# Mutating a minibinder against an Arthrobacter GP-PDE domain-containing protein

The binder covered a patch of the Arthrobacter GP-PDE domain-containing protein where helices presented small alanine and valine side chains. Around it lay loops bearing aromatic and acidic residues, along with a proline-rich tail.

Target sequence: MAEKAESNVPGRHIPLVVGHRGNSGFAPENTAAAFAQAAVAGANMIETDVRLTADGELFLFHDETGVRTTNVAQVYPLRAEDPITSFTAGELRRLDAGAHFGPEYAGEPIVFLSELPAALGFELGVNLEIKSPVSSPGVEQELALMLAGNRDWAQLLETQQLAVSSFDPASVSRLADLHLPAWQLVSTDPDAVLLARTDPRVRGVVADHRCLTAQGAAAVRAAELGLWVYTVNSDADTAAVLALGVDAVITDFPGNLLAPAVAGGPADAGRDTSEEPPAVPVVR

The binder was a three-helix minibinder of 66 residues that faced the target mainly with its second and third helices.

Starting sequence: MDYREALRLAREAFRRGDIKAFNYFFWAFYREVRRLSSGSSSSGRRRLFRRIFRFFRRYYRRLLRR

Here is the predicted structure of the unmutated complex.
Amino acid sequence: MAEKAESNVPGRHIPLVVGHRGNSGFAPENTAAAFAQAAVAGANMIETDVRLTADGELFLFHDETGVRTTNVAQVYPLRAEDPITSFTAGELRRLDAGAHFGPEYAGEPIVFLSELPAALGFELGVNLEIKSPVSSPGVEQELALMLAGNRDWAQLLETQQLAVSSFDPASVSRLADLHLPAWQLVSTDPDAVLLARTDPRVRGVVADHRCLTAQGAAAVRAAELGLWVYTVNSDADTAAVLALGVDAVITDFPGNLLAPAVAGGPADAGRDTSEEPPAVPVVR
Amino acid sequence: MDYREALRLAREAFRRGDIKAFNYFFWAFYREVRRLSSGSSSSGRRRLFRRIFRFFRRYYRRLLRR
Repeated sequence: MAEKAESNVPGRHIPLVVGHRGNSGFAPENTAAAFAQAAVAGANMIETDVRLTADGELFLFHDETGVRTTNVAQVYPLRAEDPITSFTAGELRRLDAGAHFGPEYAGEPIVFLSELPAALGFELGVNLEIKSPVSSPGVEQELALMLAGNRDWAQLLETQQLAVSSFDPASVSRLADLHLPAWQLVSTDPDAVLLARTDPRVRGVVADHRCLTAQGAAAVRAAELGLWVYTVNSDADTAAVLALGVDAVITDFPGNLLAPAVAGGPADAGRDTSEEPPAVPVVR
Repeated sequence: MDYREALRLAREAFRRGDIKAFNYFFWAFYREVRRLSSGSSSSGRRRLFRRIFRFFRRYYRRLLRR
């Protein structure tokens, strides 16, 4: 990330916009649909949650079980409450991760990490949260191996469009040991005491906006670390975090953060872009 | 869904200010174009997808200004 280089102009600060589990306010979380919609909304990055399957494949999923966001109770009725990480990749590929959000998304599959760059159209950066590293032992090493062996992911790393984050300080240190761009997620104000306990190799902290103070934001800046905030979904909260000069905002509604404050005049309504749609190649 | 139909429906959603429908029909369009371009080179797909995102982003930003 180039956040530390952006502060040469006092008072001028345009944060990165990060789609929380994609465009999750309008599409099922952690699906290709949510990711593609975040890209078209103009997000700079998406955020997503990484776990290991029982047979060692990296997949994108937030909850401990599949019940809230999949049809696991219908497909595997005797295992509905089982940890999602107790399923193999083959078993997870049978699940519908979209219908819970709306019938128009029925059939959206769980996304596996190797598939994510194509789902993003190769245009977005990614913040990968290591979700519960205790329940996915070895996930940091598996991630490093996948990034090294996948050209699309290696490119994101080389162009500094990748962040890897965890609440678990031990996981953050393991990510740093693997030379991955590690970020420390926190749920308290990132004041000087917290920063003194944070692995010094991190690129920055990802803080709960509800706990972030002007003092904490100043401490992070004084330490020359990046400061990202989650999860910001209202105009009031957006204004508050912008006033603190944060480097990135993680939101369920990435398009809302990018909307100009004075937009919606008649002139904009008259500018139809129907004239030249993208050319689609003929494939046989 | 045919990608031309998806594009038409996305434009209709834009005219009506319907962000949910616009998001869905953009996804329907994009999903179909991904399927049709699966045999193309990686660099060709990157260029195509960049043009698609640029095209739809102009609509999306105006839709949200409302």

Each round mutated the incumbent, the best design so far. All structures and effects on binding were computed, not measured.

Round 1. Phenylalanine 26 to tyrosine: predicted binding deteriorated versus the incumbent. In the binder's second helix, Phe26 had rested against target Ala36, Gln37 and Val40. The variant could not be placed reliably, but a hydroxyl may be costly to bury on this largely nonpolar patch.

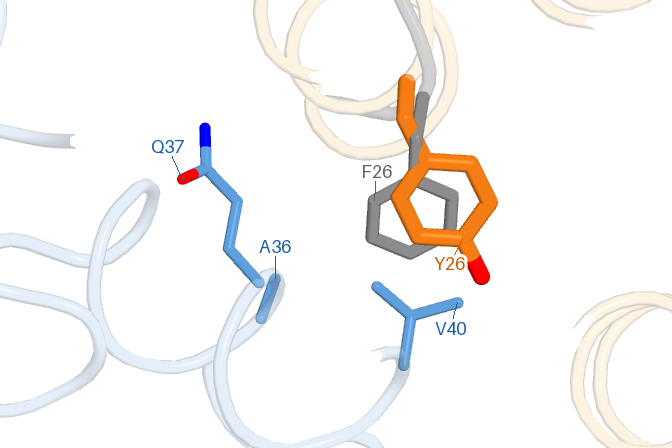
Phenylalanine 26 to tyrosine, overlaid on the earlier pose, with the old side chain gray, the new orange, and target Ala36, Gln37 and Val40 blue. In every panel, a dashed line is a polar contact in that particular model; some don't hold up in repeat predictions, and the text doesn't count them.

Round 2. The prediction for tyrosine 30 to glutamine was strongly affinity-reducing. One turn further along that helix, Tyr30 had covered target Ala36 and hydrogen-bonded to the backbone of target Gly121. No dependable pose emerged; flexible, polar glutamine was plausibly a poor substitute for the ring.

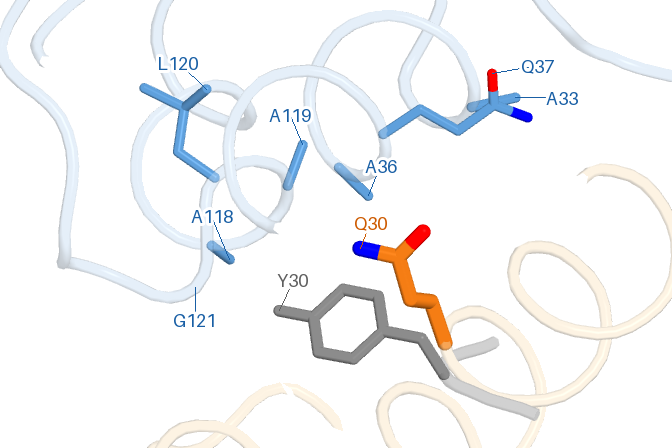
Tyrosine 30 to glutamine, overlaid on the earlier pose, with target Ala36 and Gly121.

Round 3. The tyrosine 24 to aspartate variant was predicted to bind the target worse. The tyrosine had lain against target Glu104 and Tyr105. The new pose was uncertain, but aspartate removed a ring and may have been repelled by the glutamate.

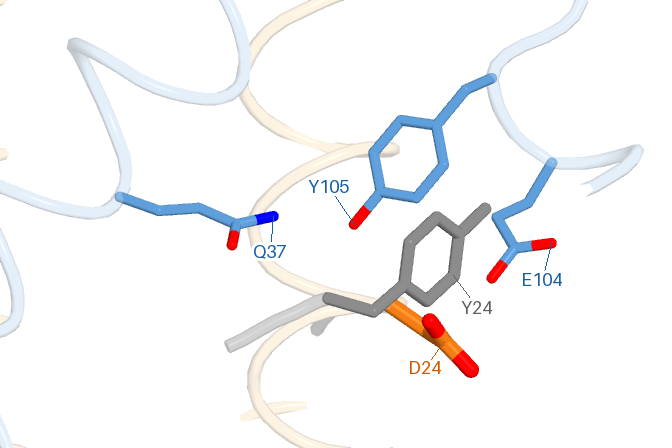
Tyrosine 24 to aspartate, with target Gln37, Glu104 and Tyr105.

Round 4. In the arginine 51 to glutamate variant, modelled recognition of the target was poorer than in the incumbent. This third-helix arginine had only grazed target Pro278, and the variant had no trustworthy pose, so contacts did not explain the loss. Charge reversal may have been unfavorable near an acidic target.

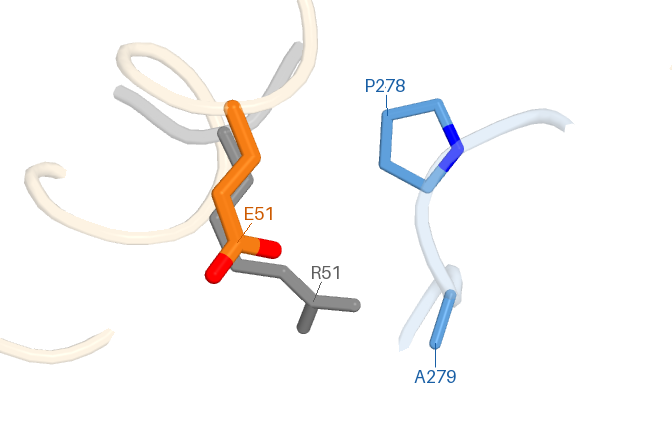
Arginine 51 to glutamate, with target Pro278 and Ala279.

Round 5. Serine 40 to tryptophan with phenylalanine 53 to leucine: predicted binding improved over the incumbent. In a binder loop, Trp40 settled against target Pro281, which serine had hardly reached. In the third helix, Leu53 kept phenylalanine's contacts with target Ala39, Val40 and Glu123 but lost Leu120 and Gly121. Aromatic rings often stack well on proline, though neither mutation could be credited alone. Both were carried forward.

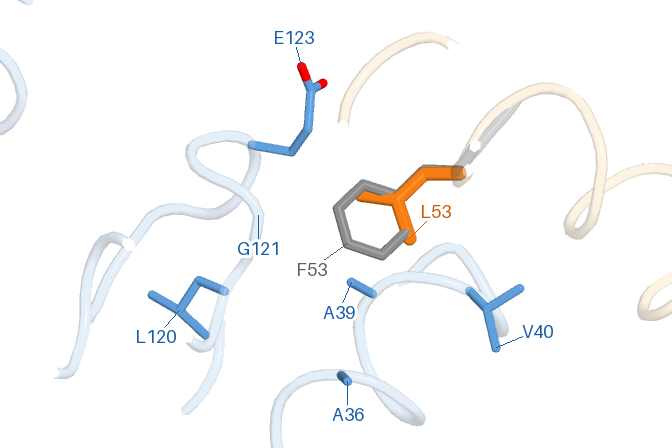
Phenylalanine 53 to leucine, with target Ala39, Val40, Leu120, Gly121 and Glu123.

Round 6. The computed effect of tyrosine 30 to phenylalanine was affinity-enhancing. Both rings covered target Ala36, and binder Phe29 gained contact with target Val280. The incumbent's tyrosine no longer showed its hydrogen bond to target Gly121, so removing the hydroxyl may have spared the cost of burying an unpaired polar group. The mutation was kept.

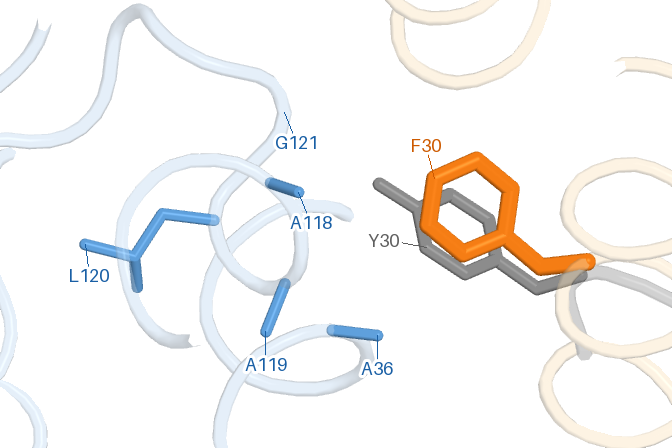
Tyrosine 30 to phenylalanine, with target Ala36, Ala119 and Gly121.

Round 7. The variant combining tyrosine 59 to asparagine and arginine 62 to serine was expected to bind far worse. Late in the third helix, Tyr59 had leaned on target Asp272, while Arg62 had no stable partner. Both replacements merely brushed the target's tail, and contacts shifted elsewhere. Lost packing, lost positive charge or both could have been responsible.

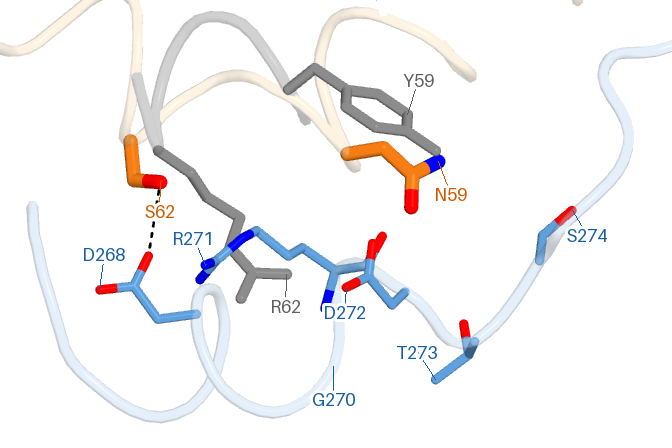
Tyrosine 59 to asparagine and arginine 62 to serine, with the old binder overlaid on the new pose, near target Asp268, Arg271 and Asp272.

Round 8. In the tryptophan 27 to tyrosine variant, predicted recognition was about equal to the incumbent's. Either second-helix ring covered target Ala32, Ala33 and Ala36 and hydrogen-bonded to target Glu108, suggesting that both could do this job, although some packing was lost elsewhere. Tryptophan stayed.

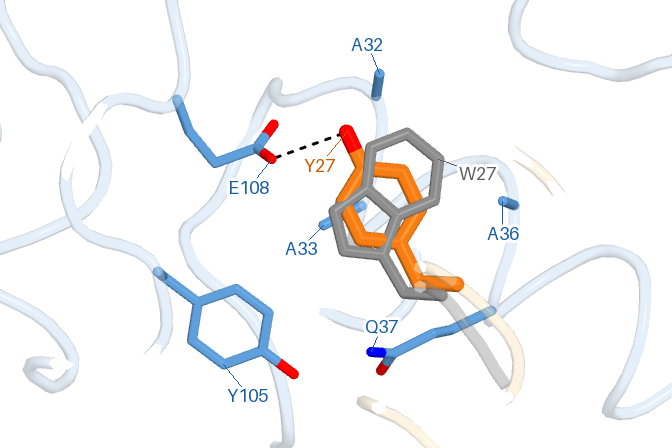
Tryptophan 27 to tyrosine, with target Ala32, Ala33, Ala36 and Glu108.

Round 9. Asparagine 23 to phenylalanine: computed binding improved over the incumbent. This second-helix position retained its contacts with target Phe26 and Gln37, including a hydrogen bond from its own backbone to the latter. The ring also reached target Asn23 and Ala41, probably filling space that asparagine had left open. This variant became the incumbent.

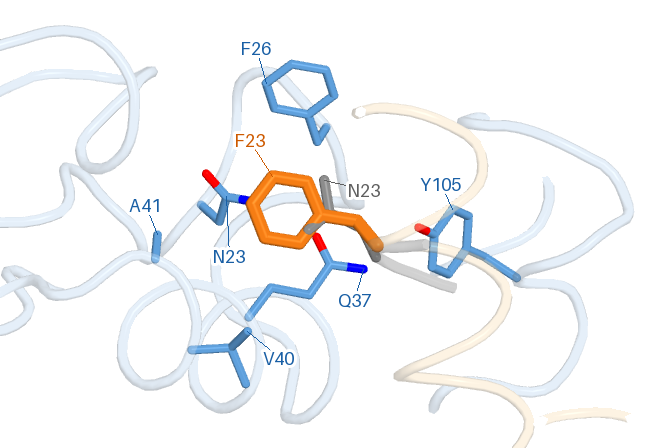
Asparagine 23 to phenylalanine, with target Asn23, Phe26, Gln37 and Ala41.

Round 10. The prediction for tryptophan 27 to tyrosine with arginine 46 to glutamate was strongly affinity-reducing. Binder Tyr27 kept the bond to target Glu108 but lacked tryptophan's contact with target Tyr105. In the third helix, Glu46 gave up arginine's salt bridge to target Asp152 and only skimmed target Gly121. Since the tyrosine had been tolerated in an earlier design, charge reversal seemed the likelier cause.

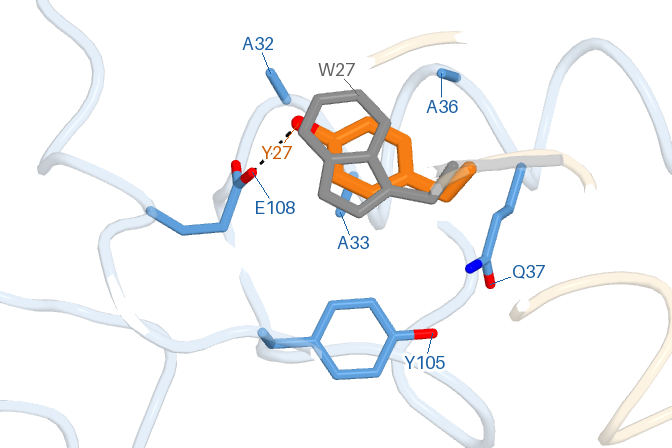
Tryptophan 27 to tyrosine, with target Ala36, Tyr105 and Glu108.

Round 11. The phenylalanine 23 to histidine variant was predicted to bind far worse. Histidine still met target Phe26 and Gln37 but lost target Asn23, Ala41 and the backbone hydrogen bond. The salt bridge from binder Arg31 to target Glu108 also disappeared. A smaller, more polar ring apparently seated the helix less well.

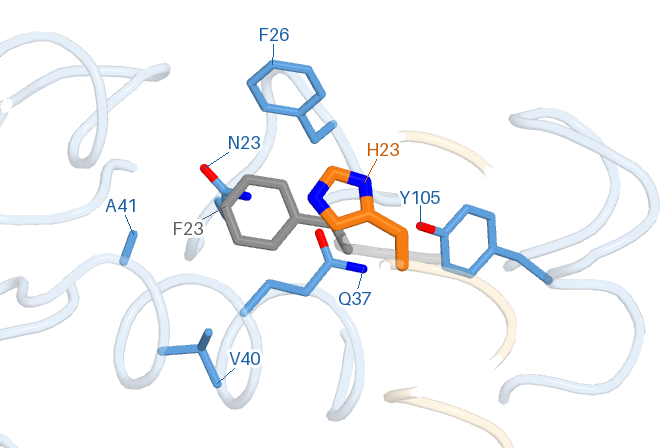
Phenylalanine 23 to histidine, with target Asn23, Phe26, Gln37 and Ala41.

Round 12. With lysine 20 to proline and phenylalanine 49 to leucine, modelled recognition was poorer than in the incumbent. Proline preserved lysine's contact with target Phe26, but leucine lost phenylalanine's hold on target Ala119 and found no lasting replacement. Either leucine's shorter reach or proline's constraint on the second helix might have mattered.

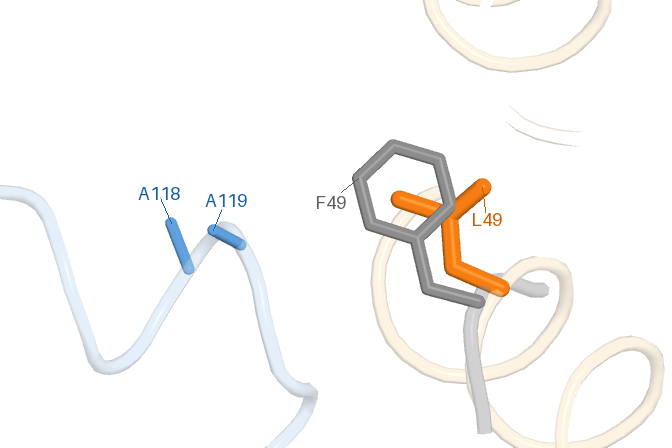
Phenylalanine 49 to leucine, with target Ala118 and Ala119.

Round 13. Isoleucine 52 to valine: predicted binding held steady versus the incumbent. This third-helix isoleucine had no persistent target contact, whereas valine met target Pro278. Binder Val33 and Leu36 also gained contacts with the target's tail, apparently to little effect. Isoleucine stayed.

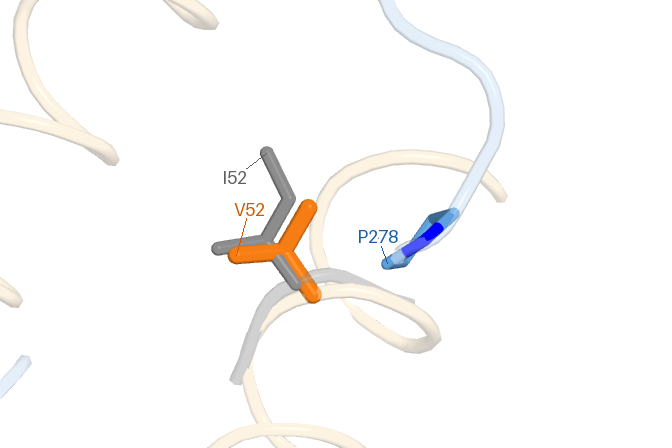
Isoleucine 52 to valine, with target Pro278.

Round 14. The computed effect of arginine 31 to lysine was roughly affinity-neutral. Both side chains formed a salt bridge from the second helix to target Glu108, suggesting that positive charge mattered more than shape. Arginine was retained.

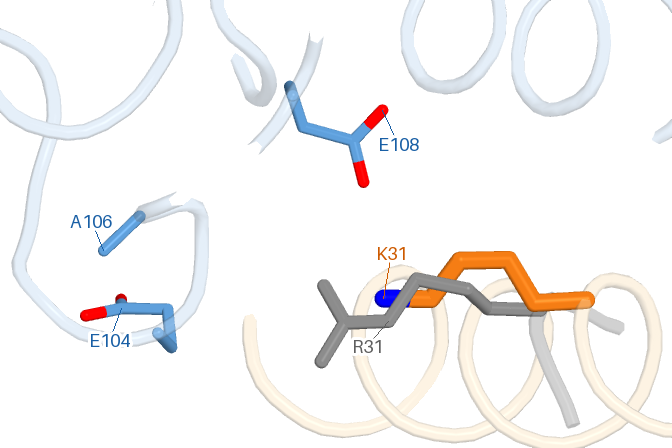
Arginine 31 to lysine, with target Glu104 and Glu108.

Round 15. The variant combining phenylalanine 26 to tyrosine and tyrosine 60 to phenylalanine was expected to bind far worse. Binder Tyr26 kept phenylalanine's partners, and third-helix Phe60 added target Val40 to tyrosine's contacts with target Ala41 and Gly255. These contacts did not explain the drop. Hydroxyl burial at position 26 would fit round 1, but the second mutation's share remained unknown.

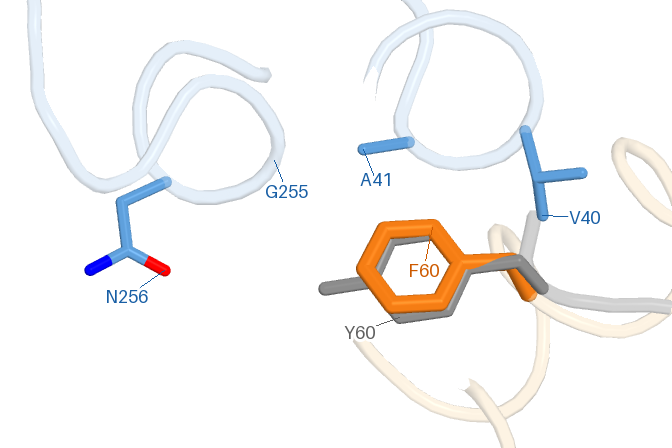
Tyrosine 60 to phenylalanine, with target Val40, Ala41 and Gly255.

Round 16. In the phenylalanine 30 to leucine variant, predicted recognition was poorer than in the incumbent. Leucine scarcely reached target Ala36, which the ring had covered. Together with the glutamine and tyrosine results, this suggested that the position benefited from both aromatic size and nonpolar character.

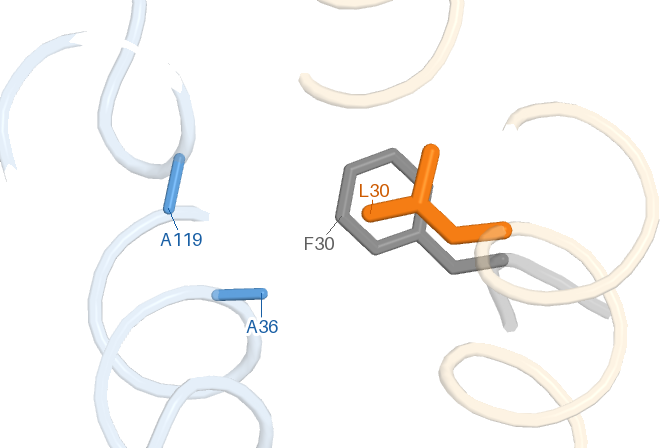
Phenylalanine 30 to leucine, with target Ala36 and Ala119.

Round 17. Phenylalanine 23 to glutamine with tyrosine 60 to phenylalanine: predicted binding deteriorated sharply versus the incumbent. Glutamine hydrogen-bonded to target Asn23 and still held Gln37, but lost target Phe26 and Ala41. Binder Phe60 again added target Val40. The new bond may not have repaid the lost ring packing, though the mutations' effects could not be separated.

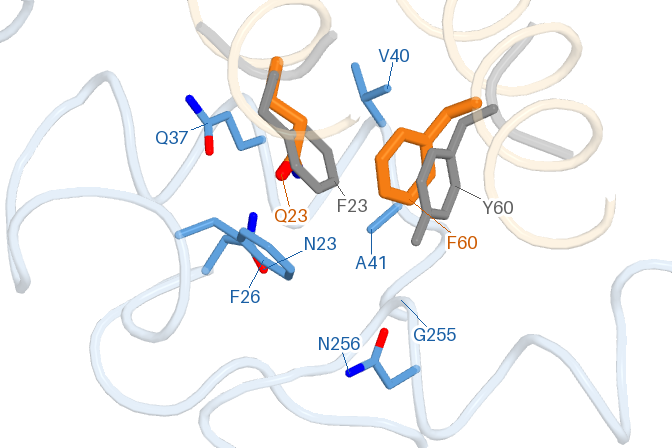
Phenylalanine 23 to glutamine and tyrosine 60 to phenylalanine, with target Asn23, Phe26, Gln37, Val40 and Ala41.

The best design came from round 9 and carried serine 40 to tryptophan, phenylalanine 53 to leucine, tyrosine 30 to phenylalanine and asparagine 23 to phenylalanine. It was predicted to bind far better than the starting design, with a confidently modelled interface.

Final sequence: MDYREALRLAREAFRRGDIKAFFYFFWAFFREVRRLSSGWSSSGRRRLFRRILRFFRRYYRRLLRR

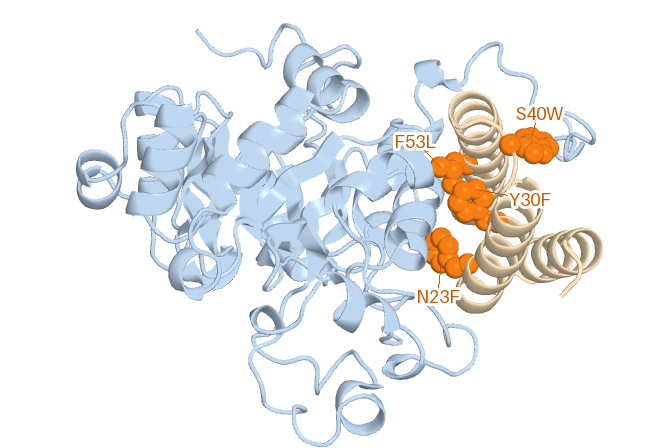
The final complex, with the target pale blue, the binder pale orange and the side chains that differ from the start as orange spheres.

Overall, the predictions favored an aromatic face on the binder's second helix, laid over the target's alanine-rich patch. Phenylalanine did best at binder positions 23, 26 and 30, and tyrosine outperformed aspartate at 24. Target Glu108 was suited by a hydrogen-bonding ring, tryptophan or tyrosine, at binder position 27 and by arginine or lysine at 31. Support for binder Trp40, Arg46, Phe49, Leu53 and Tyr59 was less direct, since it came from paired mutations. The predictions argued against smaller or more polar replacements for the three phenylalanines, and against introducing acidic side chains at binder positions 24, 51 and probably 46, facing an already acidic target.